# Designing a minibinder for a saposin B-type domain

The site on this target, a saposin B-type domain-containing protein from Percomorphaceae, posed a problem of mixed chemistry. A binder had to cover leucine-rich helical surfaces and proline-containing loops while accommodating the threonines, lysines and histidine among them, since burying a polar group without a partner costs energy. All structures and changes in binding described here came from computation, not measurement.

Target sequence: MLTDAEAITFCTLCLFIIKKLESLLPKNMTEDAIKKVMGEVCNLMPEHYKDQCDDFINKYGVEIVEFLLSSAAPHTICTLLHLCLFNEQPVPGLSLLLYS

Starting binder, 94 residues: PEEDMREFLRLLRGADDDLVFLVEIMVANVAAGDDDDDEPAFEDLEAMEFSRDERQALKLFARMLRKAAKRLKSAKKSRRAHRFANRIERILNR

A model of the two together, with the target as the first chain:
Amino acid sequence: MLTDAEAITFCTLCLFIIKKLESLLPKNMTEDAIKKVMGEVCNLMPEHYKDQCDDFINKYGVEIVEFLLSSAAPHTICTLLHLCLFNEQPVPGLSLLLYS
Amino acid sequence: PEEDMREFLRLLRGADDDLVFLVEIMVANVAAGDDDDDEPAFEDLEAMEFSRDERQALKLFARMLRKAAKRLKSAKKSRRAHRFANRIERILNR
Repeated sequence: MLTDAEAITFCTLCLFIIKKLESLLPKNMTEDAIKKVMGEVCNLMPEHYKDQCDDFINKYGVEIVEFLLSSAAPHTICTLLHLCLFNEQPVPGLSLLLYS
Repeated sequence: PEEDMREFLRLLRGADDDLVFLVEIMVANVAAGDDDDDEPAFEDLEAMEFSRDERQALKLFARMLRKAAKRLKSAKKSRRAHRFANRIERILNR
């Protein structure tokens, strides 16, 4: 993977947003609760990433609702969205930066 | 070098998700090689408080960035890695 900076950013963004969604969700994960939280999650993003969060939610929101209702874990969701690879390191791109 | 990365990853597993996100964004920024001086990760990082383990993880990250700066072929990536390491150490010593 020769130039993976954008892929690393999208995977990282996905994982972070999904974890934030899970932190805001009540124990009763209903569709209505998920949709309400999705309307609020980007307010918790660091200021410089709020627009990217909004774009992410707009693009993937329908699929995220479905995956969260199935109780899929964040990395599973982000892999199913084709944003993360199954064999990703815990910090995507770190090995590439440090050892290549 | 491999020991530093292993310990860093171990410490990062227990770290605040916001810190992990900011570290991953810094890695992506160094790898990109084309920086227009926007450093939003550091403004967010400066606002955080760190546990003892998180401080150690950041120290290891800064050390790894400095080692990478000596090895990276791109002058822009090398300077960015050096600058990020300097910023992290400044934050840790505030």

Each step made substitutions in the binder and was compared with the template, the best design up to that point.

## Step 1: Ala31 to Met

Ala31, in the binder's second helix, had no consistent contact with the target. Methionine brought a large predicted loss, and the starting design remained the template. No reliable pose emerged, so the cause could not be read from contacts.

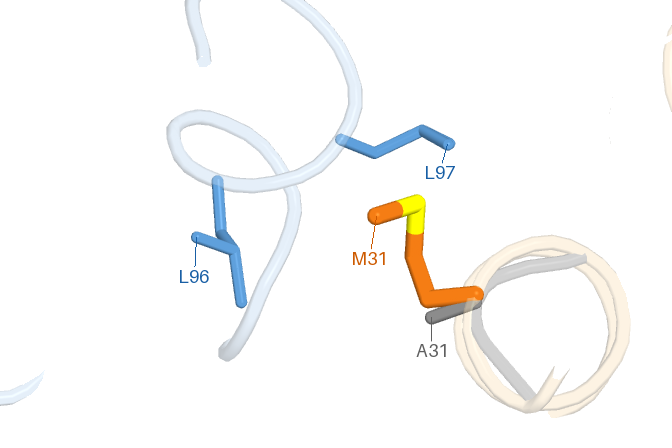
Ala31 to Met, overlaid on the template's pose near target Leu96 and Leu97, with the old side chain gray, the new one orange and target residues blue. The close-ups each come from a single predicted structure, whose polar contacts are dashed; the text follows the consensus of the predictions, so the two can differ.

## Step 2: Pro1 to Val, Phe21 to Gly and Glu24 to Leu

The binder's N-terminal Pro1 grazed target Tyr99. In helix 2, Phe21 lay against target Thr12, Leu13, Phe16, Pro46 and Tyr49, while Glu24 hydrogen-bonded to target Thr12 and touched Val91 and Pro92.

The variant was predicted to bind far more weakly and was dropped. It had no dependable pose. Removing a well-surrounded aromatic ring was a plausible cause, although the substitutions were not separated.

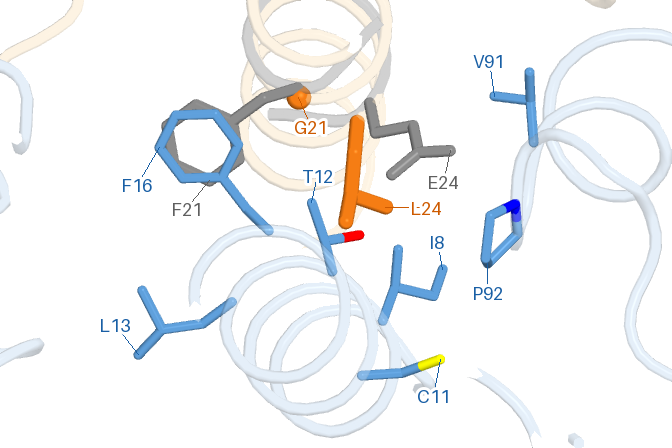
Phe21 to Gly and Glu24 to Leu, overlaid on the template's pose near target Thr12, Leu13, Phe16, Val91 and Pro92.

## Step 3: Ile25 to Met, Ala31 to Met and Pro40 to Gly

Binder Ile25, in helix 2, rested on target Thr12 and Tyr49, and Pro40, in helix 3, on target His48. Ala31 still lacked a steady partner.

The modelled interaction got much stronger, and all three substitutions entered the template. Met25 kept the isoleucine's partners, Met31 reached target Ile8, Leu96 and Leu97, and Gly40 only brushed His48. Binder Ala41 also settled against target His48 and Tyr49. Since Met31 alone had been damaging in silico, its fit probably depended on one or both accompanying changes.

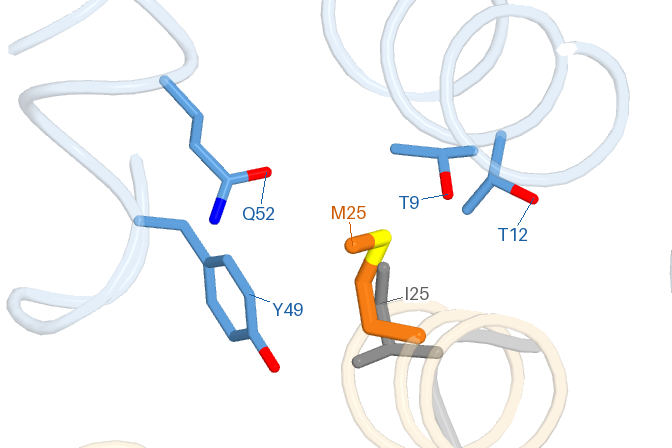
Ile25 to Met, with target Thr9, Thr12, Tyr49 and Gln52.

## Step 4: Leu22 to Val and Asp44 to Lys

Binder Leu22, in helix 2, touched target Pro46 and Tyr49. Asp44, in helix 3, met target Pro46 and Glu47 and hydrogen-bonded to the backbone of Glu47 and His48.

This pair badly underperformed in silico and was discarded. No pose was well defined. Lysine cannot accept hydrogen bonds from backbone amides as aspartate can, and valine has less reach than leucine, so either could have contributed.

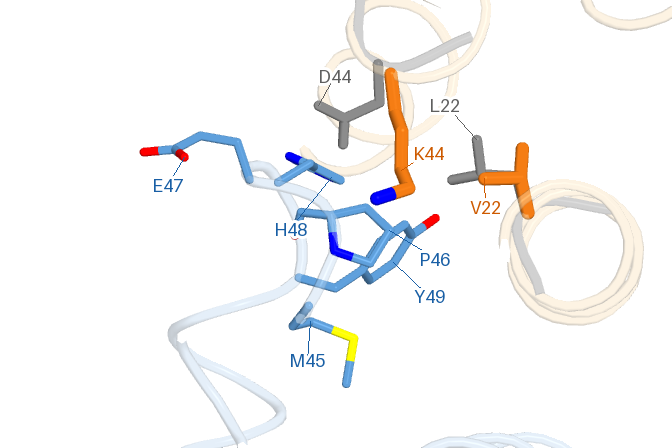
Asp44 to Lys and Leu22 to Val, overlaid on the template's pose beside the target loop from Met45 to Tyr49.

## Step 5: Ala28 to His and Leu65 to Trp

Binder Ala28, in helix 2, sat against target Ile8 and Thr9, while Leu65, in helix 4, scarcely reached target Leu97.

A predicted loss left the template unchanged. His28 added target Pro92 and a hydrogen bond to Thr12, and Trp65 leaned on Leu97. However, binder Met31 lost Leu97 and Ala41 lost His48 and Tyr49, suggesting that the added bulk displaced existing packing.

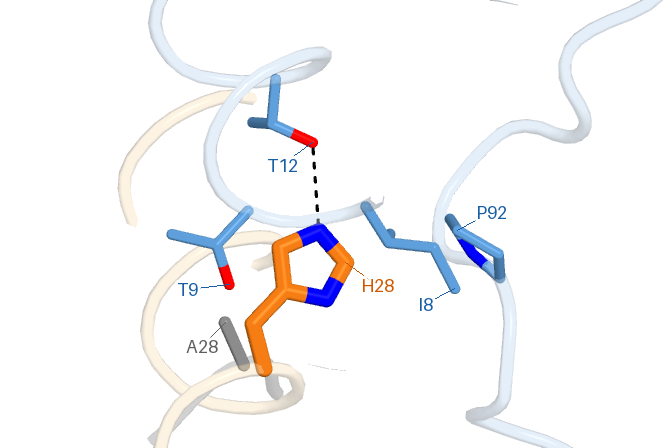
Ala28 to His, with target Ile8, Thr9, Thr12 and Pro92.

## Step 6: Asp37 to Asn and Asp44 to Thr

Asp37, in a binder loop, skimmed target His48, and Asp44 gripped the target backbone at Glu47 and His48.

The modelled interaction got weaker, and neither substitution was kept. Asn37 remained peripheral, while Thr44 touched only Pro46 and made no backbone bonds. Together with step 4, this pointed to a role for the Asp44 carboxylate, though neither step isolated it.

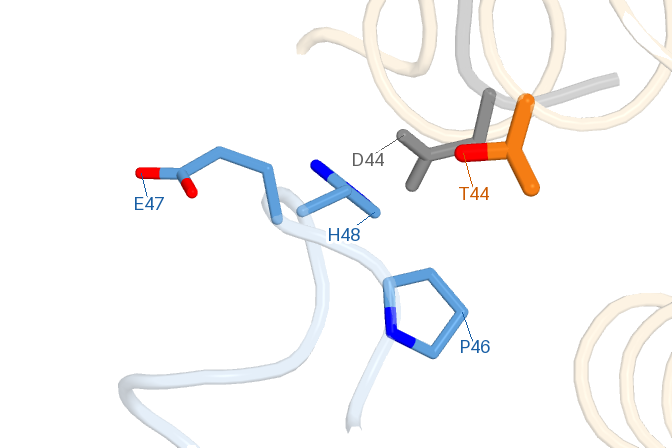
Asp44 to Thr, with target Pro46, Glu47 and His48.

## Step 7: Asp17 to Gly

Asp17, in binder helix 2, formed a salt bridge with target Lys19. Glycine was predicted to be severely damaging and was rejected. The complex had no trustworthy pose, perhaps because the charge pair was gone, perhaps because glycine loosened the helix.

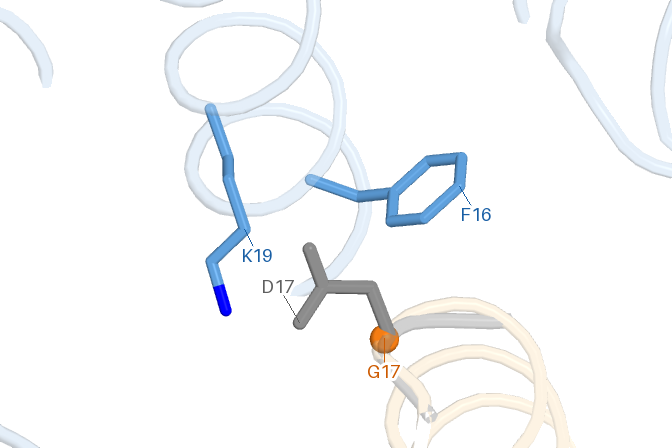
Asp17 to Gly, overlaid on the template's pose near target Phe16 and Lys19.

## Step 8: Pro1 to Leu and Glu24 to Asn

Binder Pro1 now had no stable contact, and Glu24 lay against target Thr12, Val91 and Pro92 without its earlier hydrogen bond.

The variant was predicted to bind more tightly and became the template. Leu1 packed against target Tyr99, and Asn24 kept the glutamate's neighbours while bonding to the Pro90 backbone. An amide can donate to a backbone carbonyl where a carboxylate cannot, which may have helped, but the credit belonged to the pair.

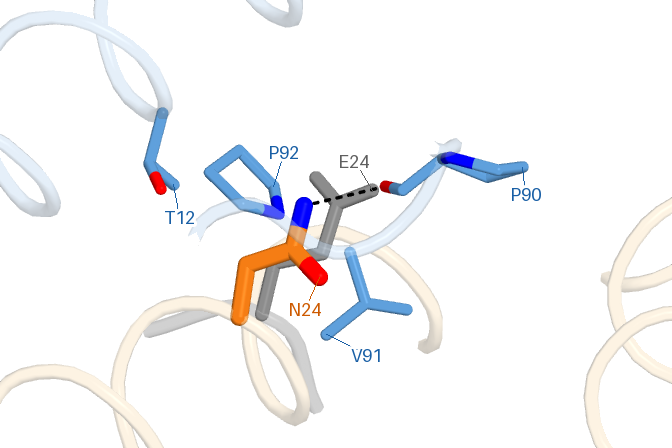
Glu24 to Asn, with target Thr12, Pro90, Val91 and Pro92.

## Step 9: Asn24 to His and Met31 to Ile

Binder Asn24 was bonded to the target's Pro90 backbone, and Met31 spanned target Ala5, Ile8, Leu96 and Leu97.

A large predicted loss followed, so the template stood. His24 preserved the backbone bond but left Pro92. Ile31 gave up Ala5 and Leu97 for Gly93, and binder Val27 also lost Leu97. The hydrogen bond apparently could not make up for the altered packing.

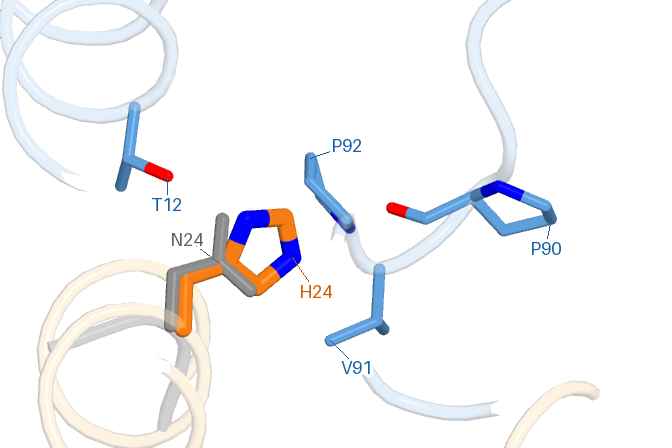
Asn24 to His, with target Thr12, Pro90, Val91 and Pro92.

## Step 10: Ala28 to Thr

Binder Ala28 contacted target Ile8. Threonine underperformed in silico and was not retained. It added a hydrogen bond to target Thr9, but binder Asn24 lost Pro92 and Met31 lost Ile8. As with histidine, a larger residue here seemed to gain a bond at its neighbours' expense.

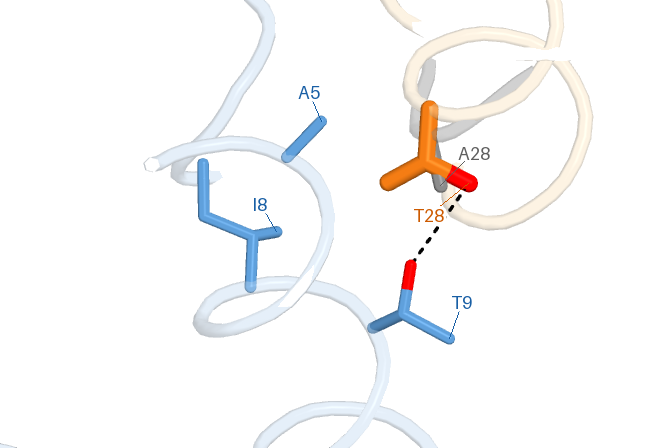
Ala28 to Thr, with target Ala5, Ile8 and Thr9.

## Step 11: Asn24 to Met

Binder Asn24 nestled among target Thr12, Val91 and Pro92 and bonded to Pro90. With methionine the modelled interaction got much weaker, and asparagine stayed. Met24 touched the same neighbours but lacked the backbone bond, suggesting that nonpolar packing could not replace a compact polar group here.

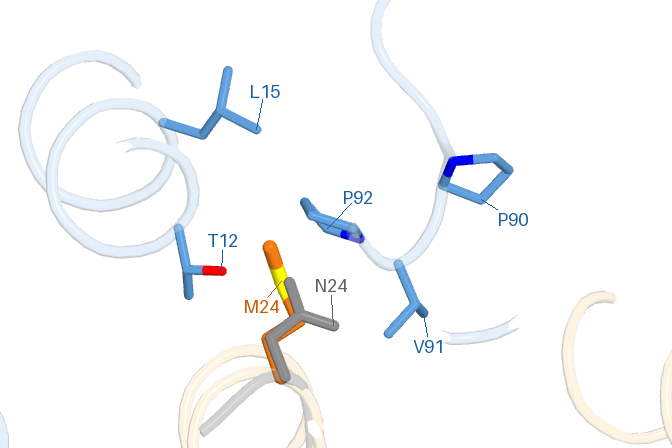
Asn24 to Met, with target Thr12, Leu15, Pro90, Val91 and Pro92.

## Step 12: Leu9 to Tyr

Leu9, in binder helix 1, touched target Pro90. Tyrosine was predicted to be tolerated, with no clear change, and the template kept leucine. Tyr9 hydrogen-bonded to target Gln89 and the Val91 backbone, while binder Asn24 lost Pro92 and Val27 lost Leu94. These effects may have cancelled.

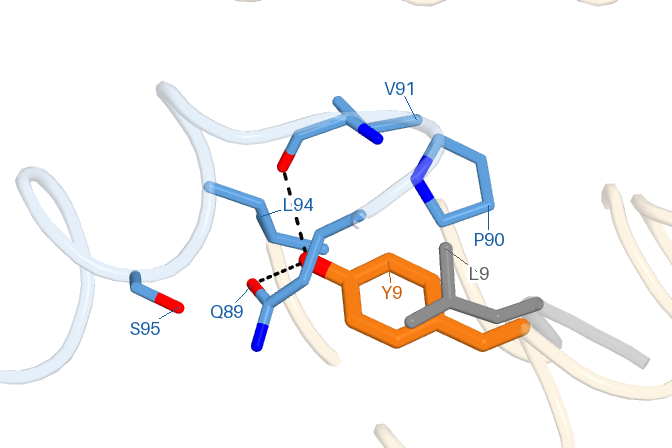
Leu9 to Tyr, with target Gln89, Pro90, Val91, Leu94 and Ser95.

## Step 13: Leu1 to Ala, Asn24 to Asp and Glu43 to Gln

Binder Leu1 rested on target Tyr99, Asn24 bonded to the Pro90 backbone, and Glu43, in helix 3, hydrogen-bonded to target His48.

The combination was predicted to bind much more weakly and was set aside. None of the new residues held a steady contact, and binder Gly40 and Asp44 lost hydrogen bonds to His48, suggesting that the whole pose had shifted. Aspartate's inability to donate to a carbonyl was one possible trigger, and the shortened side chain at position 1 another.

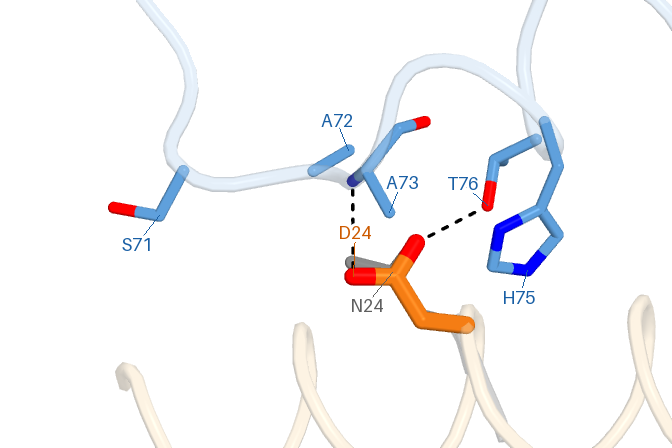
Asn24 to Asp, with the old binder overlaid on the new pose near target Ser71, Ala72, Ala73, His75 and Thr76.

## Step 14: Ala41 to Val

Ala41, in binder helix 3, lay just within reach of target Tyr49. Valine gave a predicted gain and was carried forward. Its own contact remained marginal, while binder Asp17 picked up target Lys20 and Asp18 picked up Pro46. The local contacts did not explain the gain, which may have reflected a small repositioning.

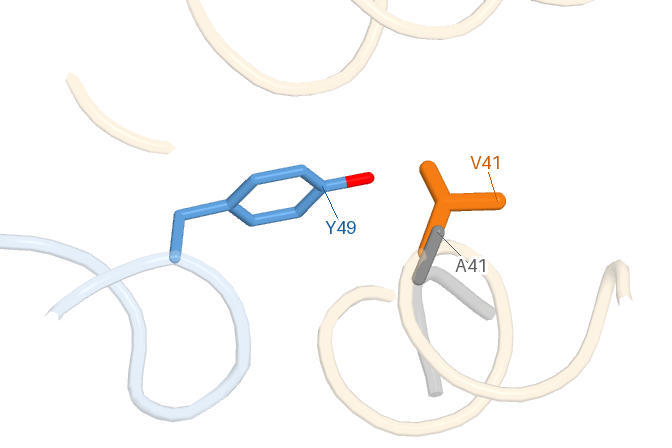
Ala41 to Val, with target Tyr49.

## Step 15: Glu43 to Gln

Binder Glu43 packed against and hydrogen-bonded to target His48. Glutamine left predicted binding essentially unchanged, and the template retained glutamate. Gln43 made the same contacts, so the charge seemed dispensable, and this substitution alone was unlikely to explain step 13.

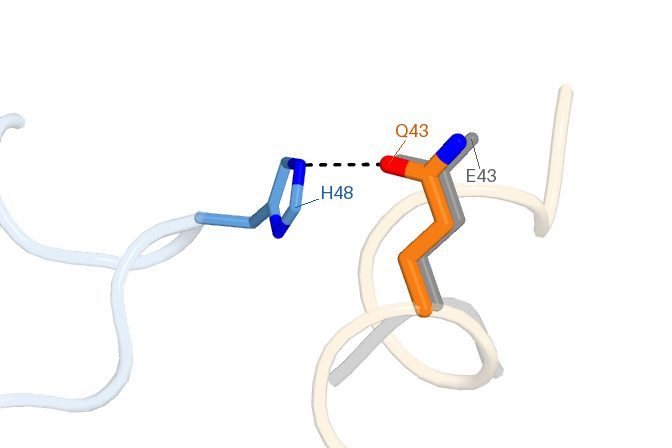
Glu43 to Gln, with target His48.

## Step 16: Asn29 to His

Asn29, in binder helix 2, only grazed target Tyr49. Histidine was predicted to be advantageous and joined the template. His29 hydrogen-bonded to Tyr49, probably because its ring placed a nitrogen within reach, and binder Leu22 regained target Pro46.

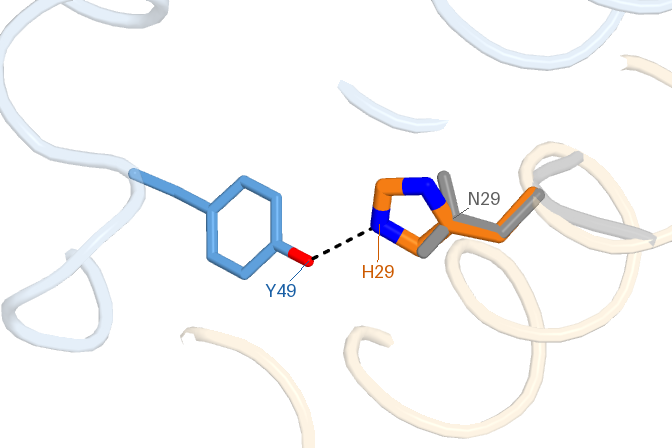
Asn29 to His, with target Tyr49.

## The resulting design

The best design came from step 16 and carried Leu1, Asn24, Met25, His29, Met31, Gly40 and Val41. It far outperformed the starting binder in silico, with a confidently modelled interface.

Final sequence: LEEDMREFLRLLRGADDDLVFLVNMMVAHVMAGDDDDDEGVFEDLEAMEFSRDERQALKLFARMLRKAAKRLKSAKKSRRAHRFANRIERILNR

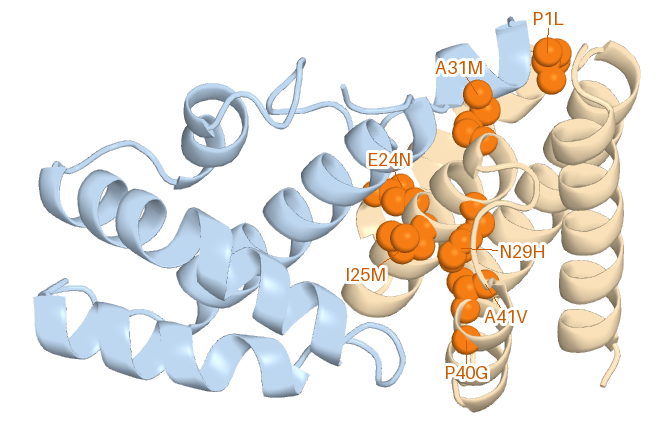
The whole final complex, with the target pale blue, the binder pale orange and side chains that differ from the start as orange spheres.

## What the predictions favor

Binder helix 2 carried most of the interface. The predictions favored keeping aromatic Phe21 between target Phe16 and Tyr49, with Met25 nearby, and acidic Asp17 facing target Lys19 and Lys20. Position 24 did best as a compact, neutral asparagine bonded to the target's Pro90 backbone, and position 28 as alanine against target Ile8. Flexible Met31 suited target Leu96 and Leu97, but only in designs that also had Met25 and Gly40.

Around the target's Pro46 to Tyr49 loop, the models preferred Asp44 for backbone bonding, Val41 and His29 beside Tyr49, and either glutamate or glutamine at binder position 43. Nonpolar binder Leu1, Met5, Phe8 and Met64 covered the target's Leu94, Leu98 and Tyr99 patch.

The predictions argued against glycine at binder position 17, methionine at 24 and enlarging position 28 and, from combined substitutions only, against removing Phe21 or Asp44. An added hydrogen bond gave no predicted benefit in the steps where it came at the cost of packing by Asn24 or Met31.